# Nanobody substitutions against Flexivirga CutA

The target is the divalent-cation tolerance protein CutA from Flexivirga: MPAIVEHVVKSRLAAAGHMAHIESTYWWDGQLEHQPEVRATFNTTPAMFDAIQAEVTRLHPYETPSIVAVPLHGASEQYVHWLTDEIRR

Starting nanobody, numbered sequentially along the chain: QVQLVESGGGSVQAGGSLRLSCAASGQTSSLRSMGWFRQAPGKEREGVAALYTNSGKTYYADSVKGRFTVSLDNAKNTVYLQMNSLKPEDTALYYCAATTLPRTRVLIPENYEYWGQGTQVTVSA

Modelled complex:
């Protein structure tokens, strides 16, 4: 996971990436799995989702990685300005 | 913690068949996927056929689809590779591999934790 987060931020697809250690429970291959995982959160814009999904899917060891977007209700102007400046292509 | 021992390799003429076996021992209940990989001289190791250990769902490289069959005997902790209609390009060192990791792409060698020593398959024209 750390290499994927570094690649996404280095590629300017997100302004920042955060990692959290989580405990996951899910059904896989007919079994209920209990696994420690790392969840990455990227601070980015809606325009970058498809590009992030493509790079994460390419680099991720999972057959079906969980890649979802959550829209922000709001953010401070200074933060939004910084975020959009770092995501320049 | 898991040992894998391949057997069944050998020499055959093109069009022939071989059956490889891989006996797993140790903490085998933790395994989520098992499969077969091969490496020809001067080439990278590649996925051939693999399965999920609980459901038995199988995956095949395009180059062997329809000719090779991977299967698992849970009672014996043994995975098999039935190789039919063999071609000279199937000549390689064949490895059994296993992993405890769920959800991973099963034909990717980097996702596997345990490896056998390999068994040679040679297919003459």
């Amino acid at each position: 996971m750390p290499a994927i987060v570094e690649h996404v931020v280095k590629s300017r697809l997100a302004a920042a990436g955060h990692m959290a250690h989580i405990e996951s429970t899910y059904w896989w291959d007919g079994q209920l799995e209990h696994q420690p995982e790392v969840r990455a959160t990227f601070n980015t814009t809606p325009a970058m989702f498809d590009a992030i999904q493509a790079e994460v899917t390419r680099l991720h060891p999972y057959e079906t990685p969980s890649i979802v977007a959550v829209p922000l209700h709001g953010a401070s102007e200074q933060y939004v300005h910084w975020l959009t400046d770092e995501i320049r292509r | 913690q898991v040992q894998l021992v391949e057997s069944g390799g050998g020499s055959v003429q093109a069009g022939g068949s071989l059956r490889l076996s891989c006996a797993a021992s140790g903490q085998t209940s933790s395994l989520r996927s098992m499969g077969w990989f091969r490496q020809a001289p001067g080439k990278e190791r590649e996925g051939v056929a693999a399965l999920y250990t609980n459901s038995g769902k199988t995956y095949y490289a395009d180059s062997v689809k329809g000719r090779f069959t991977v299967s698992l005997d849970n009672a014996k902790n043994t995975v098999y590779l039935q190789m039919n209609s063999l071609k000279p390009e199937d000549t390689a060192l064949y490895y059994c591999a296993a992993t405890t990791l769920p959800r991973t792409r099963v034909l990717i060698p980097e996702n596997y934790e345990y490896w056998g020593q390999g068994t040679q398959v040679t297919v003459s024209a």

All structures and binding effects here were computed and would need confirming by experiment.

## 1. Y52R

Y52, in the nanobody's CDR2, rested against the target's W28 and D29. The Y52R mutation boosted predicted affinity and became the baseline. Arginine kept both contacts and added a salt bridge to the target's E63, so the gain probably came from a chain long enough to lie along the tryptophan while delivering a positive charge.

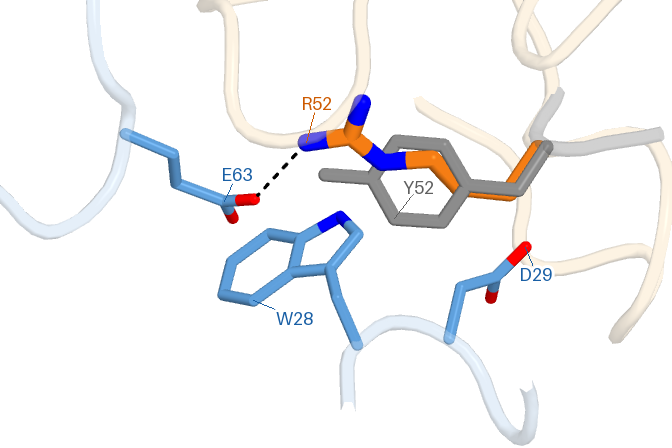
Y52R beside target W28, D29 and E63, with the old side chain gray, the new one orange and target residues blue. Dashes in these pictures mark polar contacts in a single prediction; the text follows the consensus of the predictions, so the two can differ.

## 2. S55T/T100S

S55 in CDR2 hydrogen-bonded to the target's D29, while T100 in CDR3 had no steady contact. It would seem that S55T/T100S left modelled affinity far lower, and the baseline stayed. The mutant could not be placed reliably on CutA. Both substitutions were conservative, and the contacts did not explain the drop.

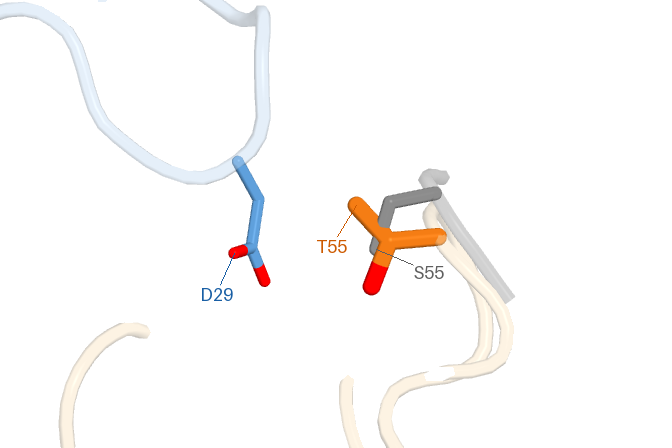
S55T next to target D29.

## 3. P102S/T104N

In CDR3, P102 lay against the target's E33 and Q35, and T104 against its Y62. With P102S/T104N, predicted binding suffered, so the pair was dropped. S102 kept E33 and hydrogen-bonded to target Y26 but lost Q35, while N104 only grazed target P61, Y62 and E63. Losing proline's rigidity or threonine's packing could have outweighed the new bond.

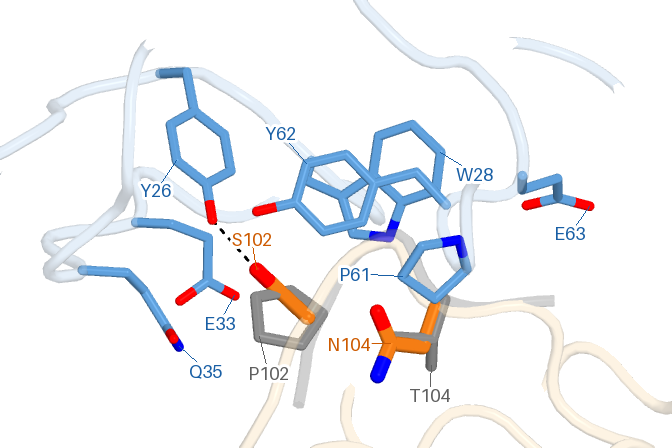
P102S/T104N with target Y26, W28, E33, Q35, P61, Y62 and E63.

## 4. R103M/R105D

CDR3's R103 nestled against target Y26, W28 and Y62, formed a salt bridge with E37, and hydrogen-bonded to the backbone of E63 and T64. Its neighbor R105 bonded to the target backbone at T57, P61 and Y62, and touched Y62 and E63.

The R103M/R105D mutation severely compromised predicted affinity and was discarded. No dependable binding mode emerged. Removing two positive charges and adding a negative one likely clashed with this acidic surface, though the two effects could not be separated.

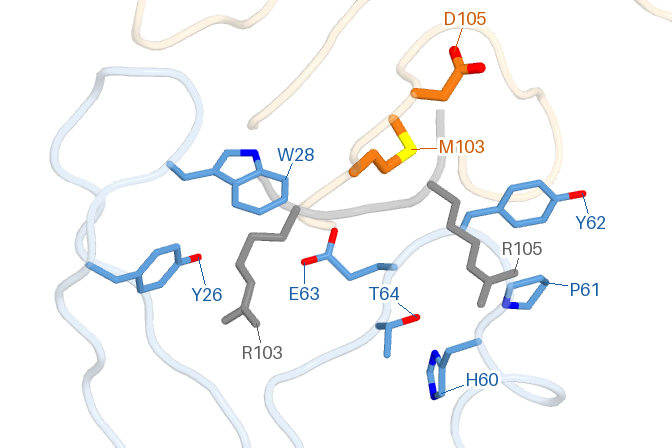
R103M/R105D among target Y26, W28 and H60 through T64.

## 5. K57R/Y59A

In CDR2, K57 had no steady contact and Y59 just brushed the target's E63. K57R/Y59A appeared to leave computed affinity about where it was, and the baseline was retained. R57 formed a salt bridge with E63, but A59 made no lasting contact and the nanobody's T104 lost its packing against target Y62. The gain and losses may have cancelled.

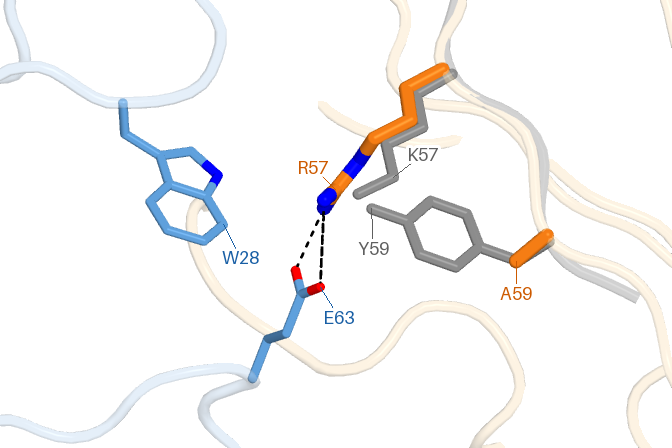
K57R/Y59A near target W28 and E63.

## 6. R32G/R52T

R32 in CDR1 lay against the target's E33 and formed a salt bridge with it, while R52 touched target W28 and D29 and paired with E63. For R32G/R52T, predicted binding suffered badly, and neither substitution was kept. The complex was too uncertain to interpret, but neither glycine nor threonine had the reach or charge to replace a salt bridge.

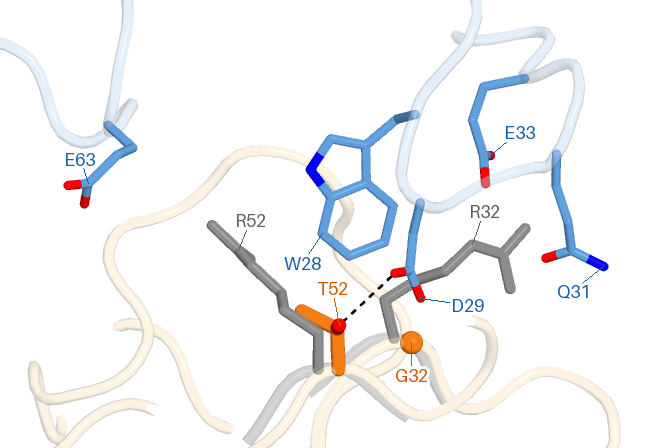
R32G/R52T with target W28, D29, Q31, E33 and E63.

## 7. P102F/R103I

P102 touched the target's E33 and Q35, and R103 linked its aromatic cluster (Y26, W28, Y62) to E37. The P102F/R103I mutation sharply reduced predicted affinity and was set aside. The mutant had no trustworthy placement. Phenylalanine may have crowded the site, and isoleucine could not supply arginine's polar interactions.

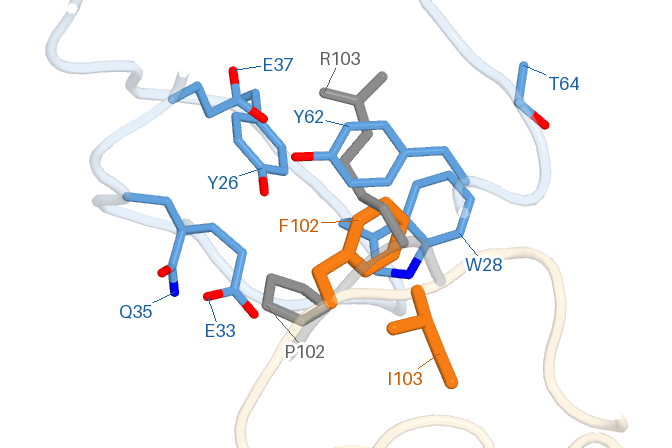
P102F/R103I laid onto the baseline's pose, with target Y26, W28, E33, Q35, E37, Y62 and T64.

## 8. P102N/R103Q

This mutant put amides at the same two CDR3 positions, replacing the proline beside target E33 and Q35 and the arginine paired with E37. It would seem that P102N/R103Q also left modelled affinity far lower, so the baseline stood. Again the binding mode was unresolved. Polarity alone apparently did not replace proline's constraint together with arginine's length and charge.

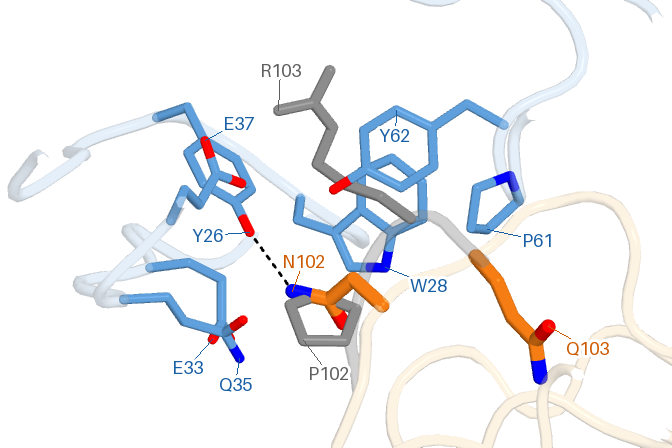
P102N/R103Q with target Y26, W28, E33, Q35, E37, P61 and Y62.

## 9. R32I/Y59H

R32 held the salt bridge to target E33, whereas Y59 only skimmed target E63. As for R32I/Y59H, predicted binding suffered heavily and the pair was rejected. No convincing complex was obtained. Since Y59 had already been removed in mutant 5 with little net effect, losing R32 was the likelier cause.

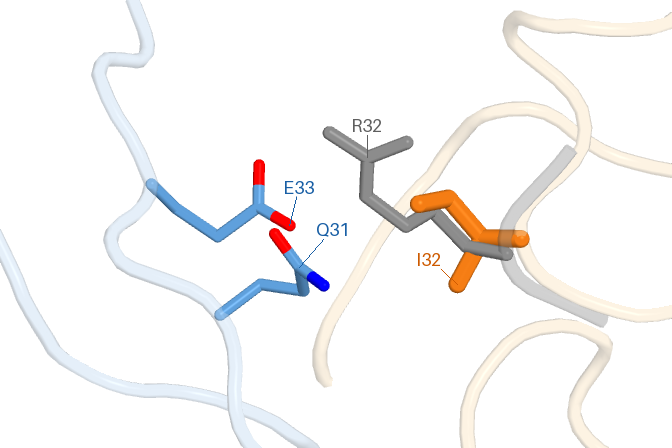
R32I beside target Q31 and E33.

## 10. N54G/T104L

N54 in CDR2 made two hydrogen bonds with the target's D29 and touched Q31, while T104 in CDR3 leaned on target Y62. The N54G/T104L mutation boosted predicted affinity, and both substitutions joined Y52R in the baseline.

G54 kept only the bond from its backbone to D29. L104 covered both P61 and Y62, and the nanobody's R105 gained packing against P61 and a bond to the backbone of target H60. Leucine plausibly suited those two rings, and glycine may have eased the CDR2 turn, but neither was tested alone.

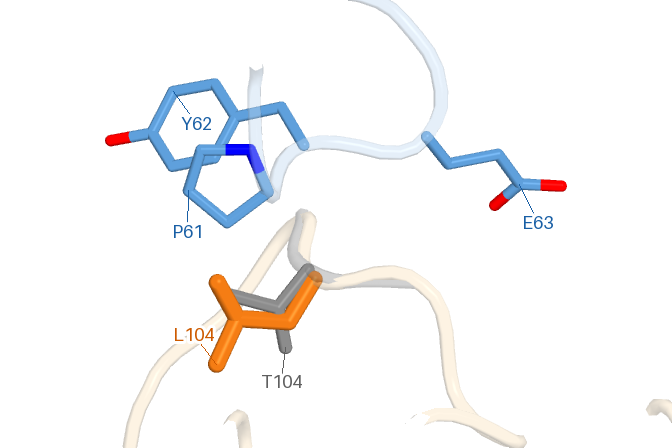
T104L beside target P61, Y62 and E63.

## 11. S33A/S55T

The nanobody's S33, in CDR1, had no steady contact, and S55 hydrogen-bonded to target D29 through both backbone and side chain. S33A/S55T appeared to leave computed affinity higher, and both were carried forward.

A33 still made no steady contact. T55 kept both bonds and added packing against D29, presumably through its methyl group, and the nanobody's K57 gained a salt bridge to target E63. Either substitution could have been responsible. S55T had also been in mutant 2, so that drop may have reflected T100S or the earlier background.

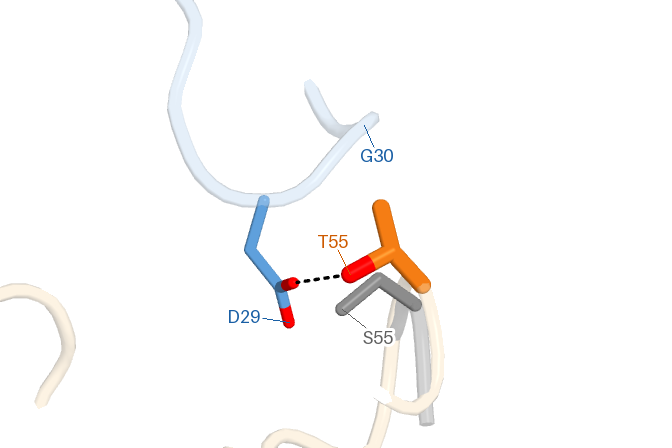
S55T with target D29 and G30.

## 12. R52M

R52 lay along the target's W28 and D29 and formed a salt bridge with E63. On the matter of R52M, predicted binding suffered greatly, and arginine stayed. Methionine preserved the packing but lost the salt bridge. The nanobody's K57 also lost its bridge to E63, and Y59 lost the hydrogen bond and packing it had by then established there. R52 therefore seemed to anchor a wider polar network.

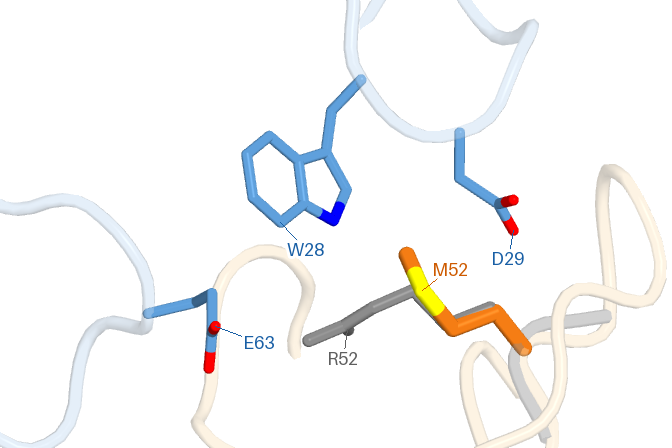
R52M with target W28, D29 and E63.

## 13. R103Y

R103 sat among target Y26, W28 and Y62, with bonds to E37 and the backbone of E63 and T64. The R103Y mutation drastically compromised predicted affinity and was not adopted. Its position on the target could not be established. This single substitution suggested that an aromatic ring could not stand in for arginine's flexible, charged side chain, and that losing R103 might alone have explained mutants 4, 7 and 8.

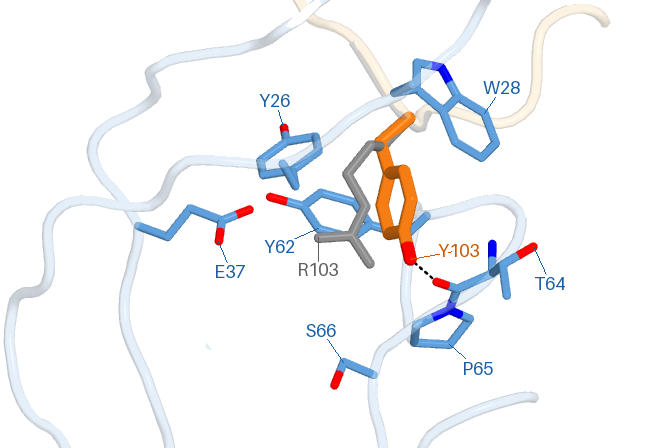
R103Y with target Y26, W28, E37, Y62, T64, P65 and S66.

## 14. K57R

In this baseline, the nanobody's K57 formed a salt bridge with target E63. It would seem that K57R left modelled affinity roughly where it was, so lysine remained. Arginine made the same bridge, suggesting that either positive side chain served here.

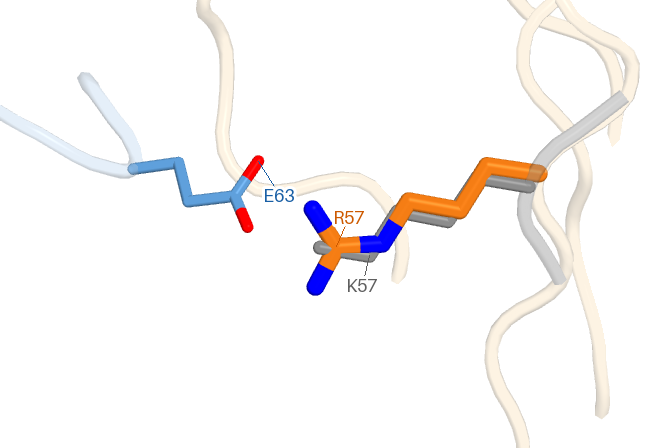
K57R next to target E63.

## 15. R52H/T55S

R52 touched target W28 and D29 and paired with E63, while T55 both bonded to and rested against D29. With R52H/T55S, predicted binding suffered, and the baseline was unchanged.

H52 kept the packing but offered E63 a hydrogen bond in place of a salt bridge, and K57 lost its own bridge. S55 kept its bonds without the packing. P102 gained contact with target W28, evidently too little to compensate. Histidine's weak charge was a plausible cause, though T55S may have contributed.

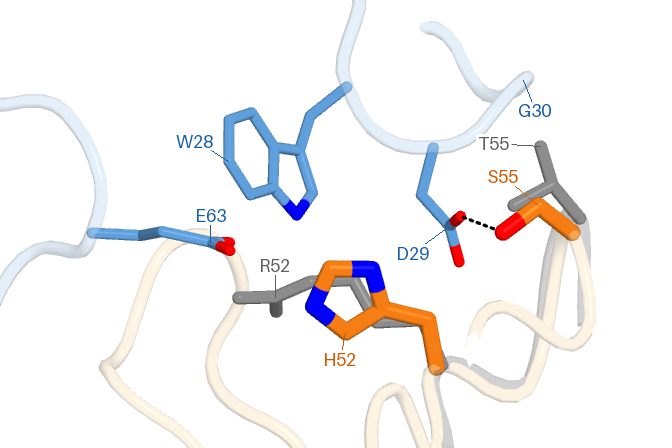
R52H/T55S with target W28, D29, G30 and E63.

## 16. R32L

CDR1's R32 lay against the target's E33, held by a salt bridge. The R32L mutation greatly weakened predicted affinity and was discarded. Leucine made only glancing contact with target D29 and E33. A shorter, uncharged chain apparently could not engage the glutamate, consistent with the glycine and isoleucine in mutants 6 and 9.

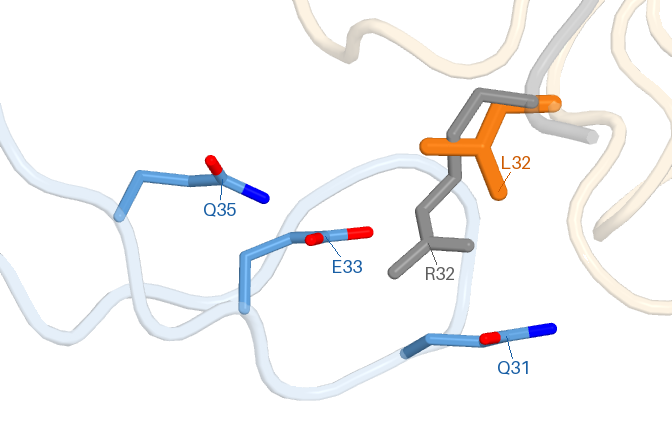
R32L with target Q31, E33 and Q35.

## What CutA wants from a binder

The best design was mutant 11, carrying S33A/Y52R/N54G/S55T/T104L. It was predicted to bind far better than the starting nanobody, with moderate confidence in the modelled interface.

Its sequence: QVQLVESGGGSVQAGGSLRLSCAASGQTSSLRAMGWFRQAPGKEREGVAALRTGTGKTYYADSVKGRFTVSLDNAKNTVYLQMNSLKPEDTALYYCAATTLPRLRVLIPENYEYWGQGTQVTVSA

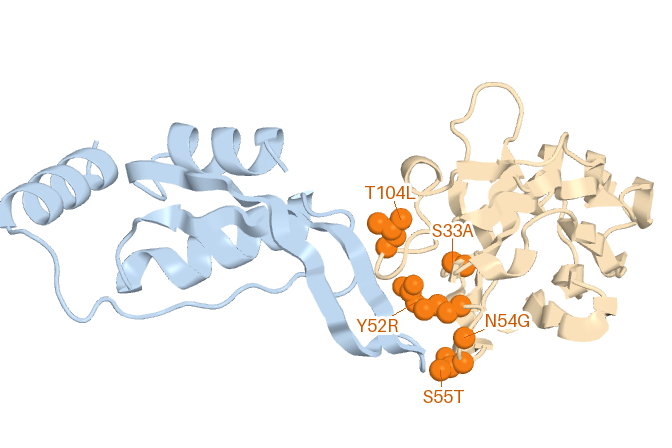
The final complex, with CutA pale blue, the nanobody pale orange and side chains that differ from the start as orange spheres.

The predictions favored long, positive side chains aimed at the target's glutamates. The nanobody's R32 paired with E33, R52 with E63 and R103 with E37, the latter two also lying against target aromatics. Single substitutions supported all three. Nanobody position 57 accepted lysine or arginine, joining Y59 around target E63.

The remaining preferences rested on paired substitutions and were less certain. In CDR3, they favored proline at 102, leucine at 104 against target P61 and Y62, and arginine at 105 bonding to the target backbone. In CDR2, G54 and T55 suited the target's D29, while A33 in CDR1 had no steady contact to explain its role.

Above all, the predictions argued against replacing the arginines at 32, 52 or 103 with neutral residues, even ones that preserved the packing.